Scientist: The target is a luciferase domain-containing protein from Haloferax.

Target sequence: MTAAIDRIVSRVLRWPGVETEPHRFGGTEFVVAGKEIGHVHDTGLVDLAITKRARDIIITDGLADAHHILPNSAWVSYRVRGERDITGAMRLLRLAYLWRLSALRRRGLDLDPTFDADRELRRLDLPAELDTLVRDTFGDALNRQAYA

Starting nanobody, numbered sequentially along the chain: QVQLQESGGGLVAAGGSLRLSCAASGNTSGIDITGWYRQAPGKERELVASIDIGDGTHYADSVKGRFTISRDNAKNTVYLAMASLKPEDTAVYYCAAQSLYPSPDDEGDIKFTMYWGQGTQVTVSS

Here is the predicted structure of the unmutated complex.
Amino acid sequence: MTAAIDRIVSRVLRWPGVETEPHRFGGTEFVVAGKEIGHVHDTGLVDLAITKRARDIIITDGLADAHHILPNSAWVSYRVRGERDITGAMRLLRLAYLWRLSALRRRGLDLDPTFDADRELRRLDLPAELDTLVRDTFGDALNRQAYA
Amino acid sequence: QVQLQESGGGLVAAGGSLRLSCAASGNTSGIDITGWYRQAPGKERELVASIDIGDGTHYADSVKGRFTISRDNAKNTVYLAMASLKPEDTAVYYCAAQSLYPSPDDEGDIKFTMYWGQGTQVTVSS
Repeated sequence: MTAAIDRIVSRVLRWPGVETEPHRFGGTEFVVAGKEIGHVHDTGLVDLAITKRARDIIITDGLADAHHILPNSAWVSYRVRGERDITGAMRLLRLAYLWRLSALRRRGLDLDPTFDADRELRRLDLPAELDTLVRDTFGDALNRQAYA
Repeated sequence: QVQLQESGGGLVAAGGSLRLSCAASGNTSGIDITGWYRQAPGKERELVASIDIGDGTHYADSVKGRFTISRDNAKNTVYLAMASLKPEDTAVYYCAAQSLYPSPDDEGDIKFTMYWGQGTQVTVSS
């Protein structure tokens, strides 16, 4: 149902540096500093990418499905059927956003200087293996002290 | 490359039915969503219906309850069943498909290509 999609879009749009663009077939692309981090179709399909290692753990933990067209990519697919699926979609989109933020900070761009990566990762409450991977990959890059 | 061929358009009386077909050929393995757009004279092209790889569907408000999109994967064909047709449904109907493929970059980028059919005319007489 489109109410759940509209809620996801409105929440993601509030994140610093997120812009929306129309996605084909009535969907919405989420763009940060010129690069898409994911998109949602009006049909309820959410596609996003992080890393291939994260994708593997996400799929094994049952948090999303492999992208059926691009199974060897970093992309995963998550089905939103209604409001009960919003939390799961938001967790995944937040991970994709944090990945994009870490890449930008490595290049000297800091979209939200008040952002506390450790607090954000605690809030996501990820399964242990994924949490360890994300902290090893993202966390230090997102910390302001890591750039010093 | 993907080629899309529409068929099933024509002239029909108001209240009638038509079924449009969109046959896909070429390198179709990357198609993740297929749908129908329409363009009436003097108007912008608008999305009518779409179907994704998981059979999720979406419809424009103006066609909900009257149009049904479906897919036959064995034939690489997407259908638009149109019922209770109105003169306002008169337009050229275009099949469109989004195809994905990975970028050579290892950052997880995906390239999108949008393919369009040539269009098929639907005319609903009053």

All the structures and binding outcomes we discuss come from computation, and none has been measured.

The first trial changes the nanobody by G35->L/Q98->L. What happens?

Colleague: G35, in CDR1, only grazes target F25, while Q98, in CDR3, rests against that ring and hydrogen-bonds to target H23. The pair is predicted to be harmful, and no reliable pose emerges. Leucine cannot make that hydrogen bond and may be too bulky at 35, but either change could be responsible.

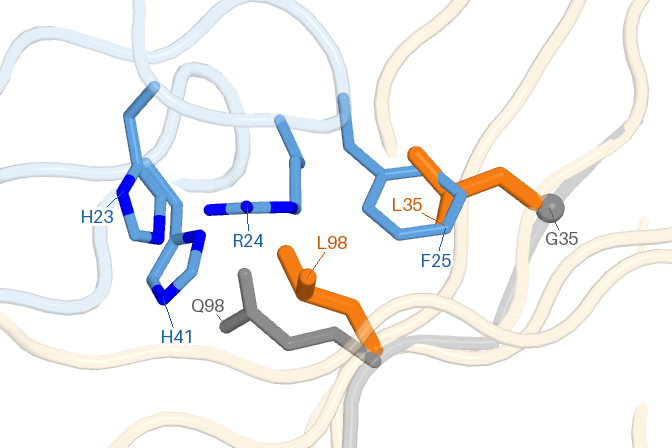
G35->L/Q98->L is overlaid on the earlier pose near target H23, R24, F25 and H41, with old side chains gray, new ones orange and target residues blue. The close-ups each come from a single predicted structure, whose polar contacts are dashed; some don't hold up in repeat predictions, and the text doesn't count them.

Scientist: What about A97->M, in CDR3?

Colleague: A97 has only slight contact with target F25. The change is predicted to be harmless but no help, so we keep the starting design. Methionine hardly reaches F25 either, and contacts elsewhere are both gained and lost.

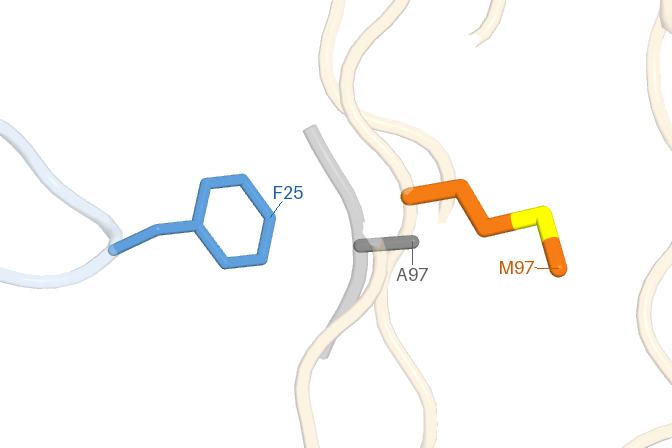
A97->M is shown beside target F25.

Scientist: And T34->P/I110->H?

Colleague: T34, in CDR1, brushes target F25, and I110, in CDR3, lies against target L70 and W75. This variant scores below the starting design and has no dependable pose. Proline could distort the backbone, or polar histidine could suit that greasy patch poorly.

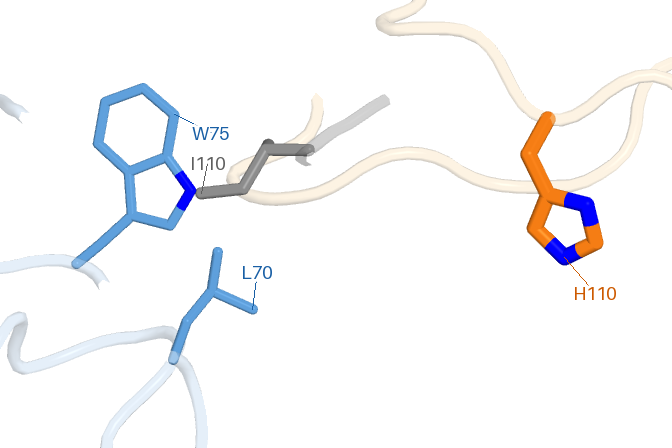
I110->H is overlaid on the earlier pose by target L70 and W75.

Scientist: Suppose we make F112->Y, in CDR3.

Colleague: F112 sits against target H23, E36 and H39. Tyrosine is predicted to strengthen binding, and this becomes the current lead. The ring still meets both histidines, and the residue now hydrogen-bonds to E36 and H39. An added hydroxyl probably suits these polar surroundings.

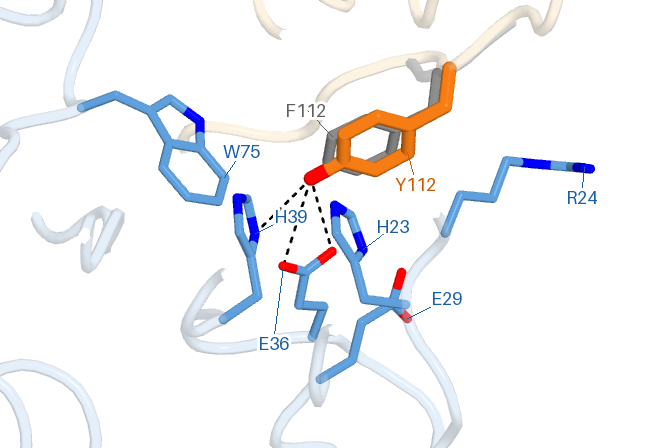
F112->Y is shown among target H23, R24, E29, E36, H39 and W75.

Scientist: How does D52->N fare, in CDR2?

Colleague: D52 forms a salt bridge with target R79, hydrogen-bonds to T43 and presses on T43 and L45. The calculation strongly disfavors asparagine and finds no convincing pose. Since it has nearly the same shape as aspartate, the missing negative charge is the likely cause.

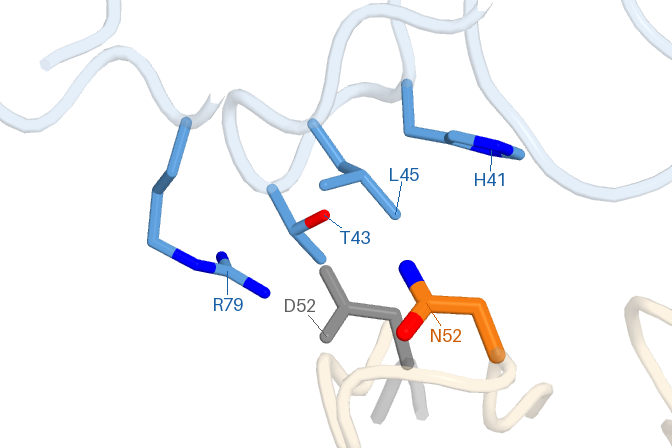
D52->N is shown with target H41, T43, L45 and R79.

Scientist: What of D52->G/Y112->T?

Colleague: D52 holds target R79, T43 and L45, while Y112 touches target H23 and hydrogen-bonds to E36 and H39. This is expected to be a much weaker binder than the current lead, with no settled pose. Losing the charge at 52 could explain that alone, so we learn little about threonine at 112.

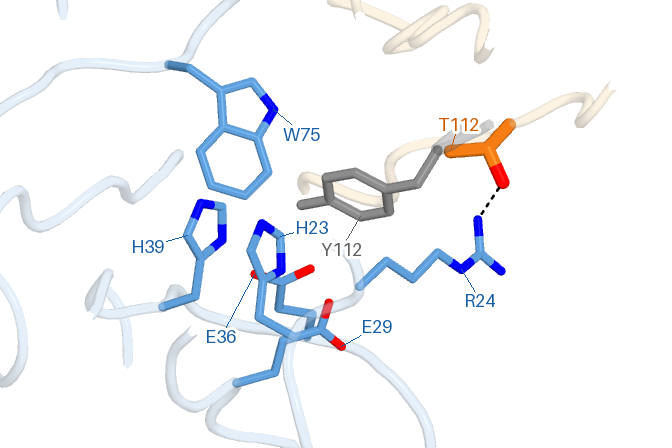
Y112->T is shown amid target H23, R24, E29, E36, H39 and W75.

Scientist: The next trial is G56->Y/P102->G.

Colleague: G56, in CDR2, skims target T43 and R79, and P102, in CDR3, leans on target L70. The pair scores above the current lead and replaces it. Y56 lies against target M1 and R79 and hydrogen-bonds to R81, while G102 makes only light contacts. The ring plausibly covers unused surface, though glycine's flexibility could also contribute.

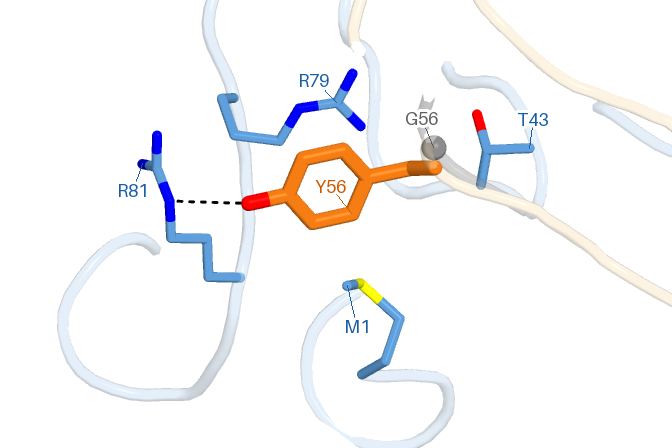
G56->Y is shown near target M1, T43, R79 and R81.

Scientist: What does T34->P do by itself?

Colleague: T34 still makes only glancing contact with target F25. Proline is predicted to weaken binding greatly, leaving no trustworthy pose. So little contact cannot explain that; more likely proline, which lacks a backbone NH, disturbs the nanobody's strand. It may also account for the earlier result with I110->H.

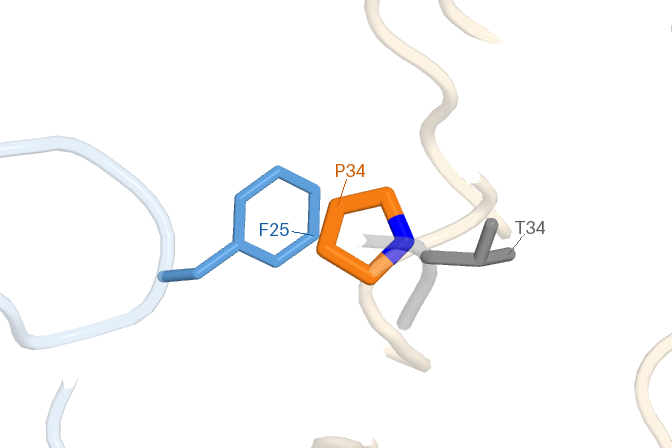
T34->P is overlaid on the earlier pose next to target F25.

Scientist: How about G102->M/I110->K/Y112->H, all in CDR3?

Colleague: In the current lead, G102 brushes target L70 and S73 through W75, and I110 contacts target E36, I37 and W75. Y112 now rests on target H23 and hydrogen-bonds to E29. The variant scores about level, so it is not kept. The pose shifts: M102 meets target L70 and S73, K110 lies along H67, L70 and W75, and H112 hydrogen-bonds to R24. These gains may offset losses, including the nanobody's hydrogen bonds to target H23 and H41.

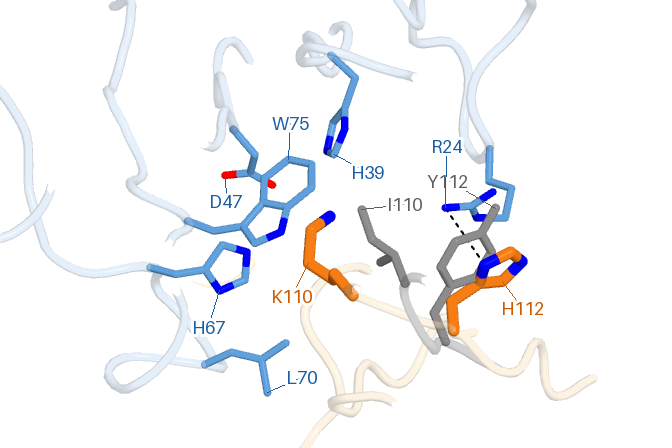
I110->K/Y112->H is shown in superposition near target R24, H39, D47, H67, L70 and W75.

Scientist: And G30->N/Q98->E/E107->D?

Colleague: G30, in CDR1, has no consistent partner. Q98 hydrogen-bonds to target H23 and touches F25, and E107, in CDR3, grazes target K35 and R107. Together the changes are predicted to be helpful, and all enter the current lead. N30 nestles against target P71 and hydrogen-bonds to its backbone. E98 keeps glutamine's contacts and adds a salt bridge to target R24, while D107 finds no lasting contact here. The new bonds probably help, but none is tested alone.

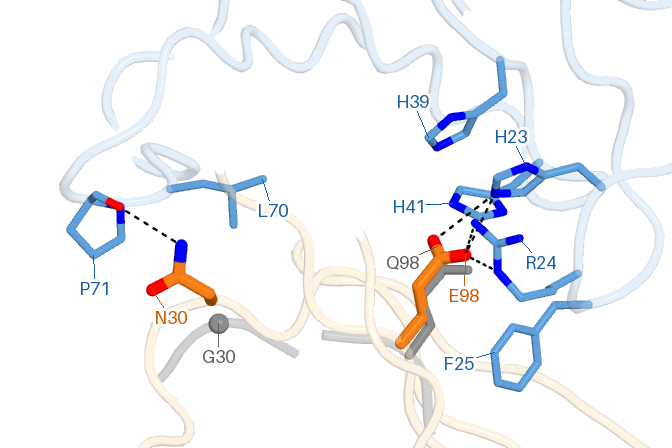
G30->N/Q98->E is shown with target H23, R24, F25, H39, H41, L70 and P71.

Scientist: What follows from S29->M/G35->D, in CDR1?

Colleague: S29 now rests on target P71, and G35 lies just by target F25. The variant scores far below the current lead, and its pose is unresolved. Both replacements of G35 come with a lost pose, suggesting little room there, although each has a companion change that could be to blame.

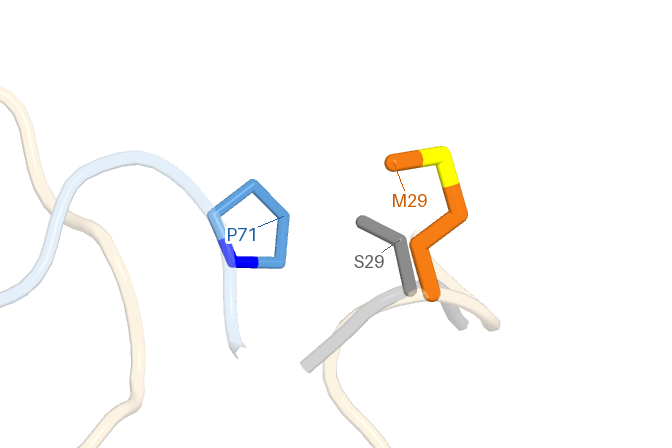
S29->M is overlaid on the earlier pose at target P71.

Scientist: What about I110->L?

Colleague: I110 currently touches target E36 and W75. Leucine is favored by the calculation and joins the current lead. It keeps both contacts and also reaches target I37. The two residues are equally large and both hydrophobic, so the different branching presumably fits better.

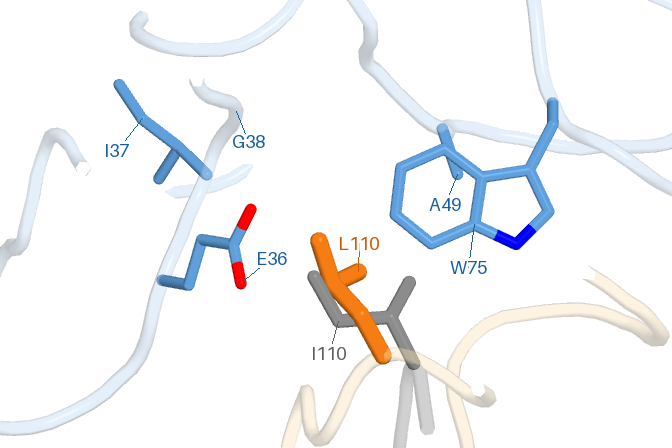
I110->L is shown against target E36, I37, G38, A49 and W75.

Scientist: And P104->S, in CDR3?

Colleague: P104 sits on target A49 and I50. With serine, the design is expected to be a weaker binder. S104 has no regular partner, the pose moves, and CDR1 loses contacts with target H41 and P71. Proline may supply both a nonpolar surface and stiffness that positions the loop.

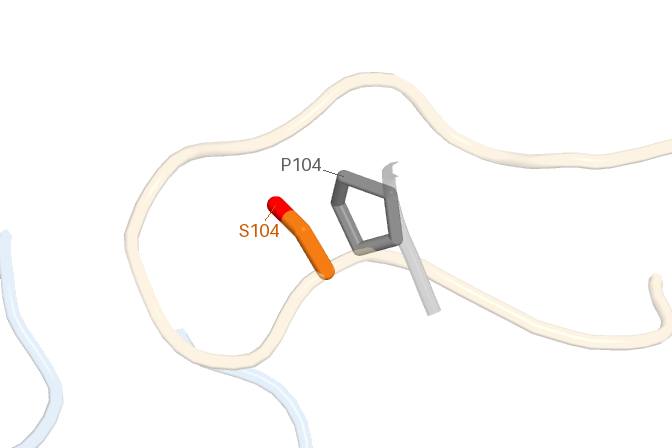
P104->S is shown in superposition, with no target residue near enough to draw.

Scientist: Consider D32->Y/Y101->S/K111->R.

Colleague: D32, in CDR1, hydrogen-bonds to target H41 but sits near the like-charged D47. Y101 and K111, in CDR3, each hydrogen-bond to target W75 through the backbone. The combination is predicted to be very harmful. Y32 touches target H41, L45, H68 and I69 but loses the hydrogen bond, and neither S101 nor R111 holds a contact. Those lost bonds may outweigh the added packing and any relief from charge repulsion.

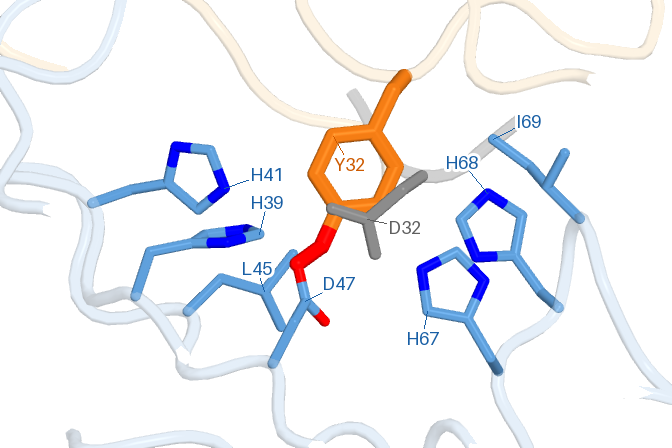
D32->Y is shown among target H39, H41, L45, D47, H67, H68 and I69.

Scientist: What if it is just D32->Y/Y101->S?

Colleague: Again we start from D32 bonded to target H41 and Y101 to target W75. This too is predicted to weaken binding sharply, so the drop does not require K111->R. Y32 rests on target H41 and L45, S101 is disengaged, and N30 again loses its packing on target P71. Tyrosine may crowd position 32, or serine may loosen CDR3; these trials cannot separate the two.

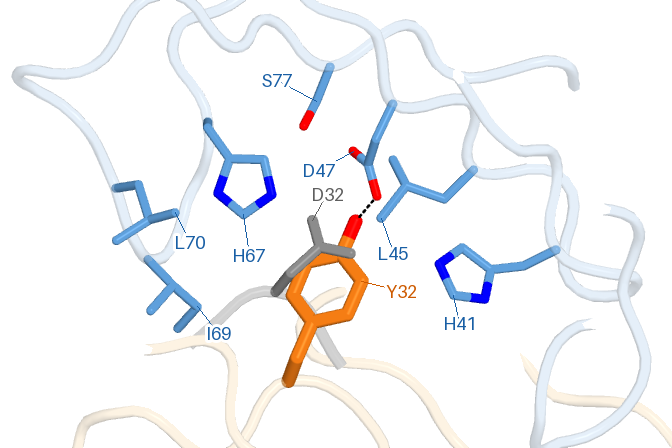
D32->Y is shown by target H41, L45, D47, H67, I69, L70 and S77.

Scientist: Which design comes out best overall?

Colleague: The current lead, carrying G30->N/G56->Y/Q98->E/P102->G/E107->D/I110->L/F112->Y. It scores far above the start, and its interface is predicted with confidence.

Its sequence is: QVQLQESGGGLVAAGGSLRLSCAASGNTSNIDITGWYRQAPGKERELVASIDIGDYTHYADSVKGRFTISRDNAKNTVYLAMASLKPEDTAVYYCAAESLYGSPDDDGDLKYTMYWGQGTQVTVSS

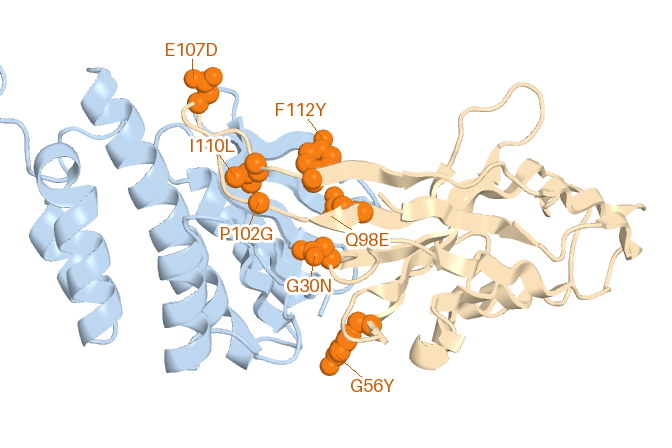
The whole complex shows the target in pale blue and the nanobody in pale orange, with side chains that differ from the start as orange spheres.

Scientist: So what does this target want from a binder?

Colleague: The predictions favor surrounding target F25 with nonpolar surface, here from nanobody I33, Y37, L47, A96 and M114. They also favor acids facing the target's basic residues. D52 opposite R79 has the clearest support, and in the best model nanobody E98, D107 and D109 pair with target R24, R107 and K35, respectively.

In CDR3, they favor leucine at 110 against target I37 and W75, proline at 104 against target A49 and I50, and backbone hydrogen bonds to W75. Tyrosine at 112 is preferred to phenylalanine, though its polar partner varies, ending as target R24. Y56 by target R81 and N30 by target P71 look useful, but each arrives with other changes.

The predictions argue against neutralizing nanobody D52, putting proline at 34 or serine at 104, and combining D32->Y with Y101->S. More tentatively, they favor leaving position 35 as glycine.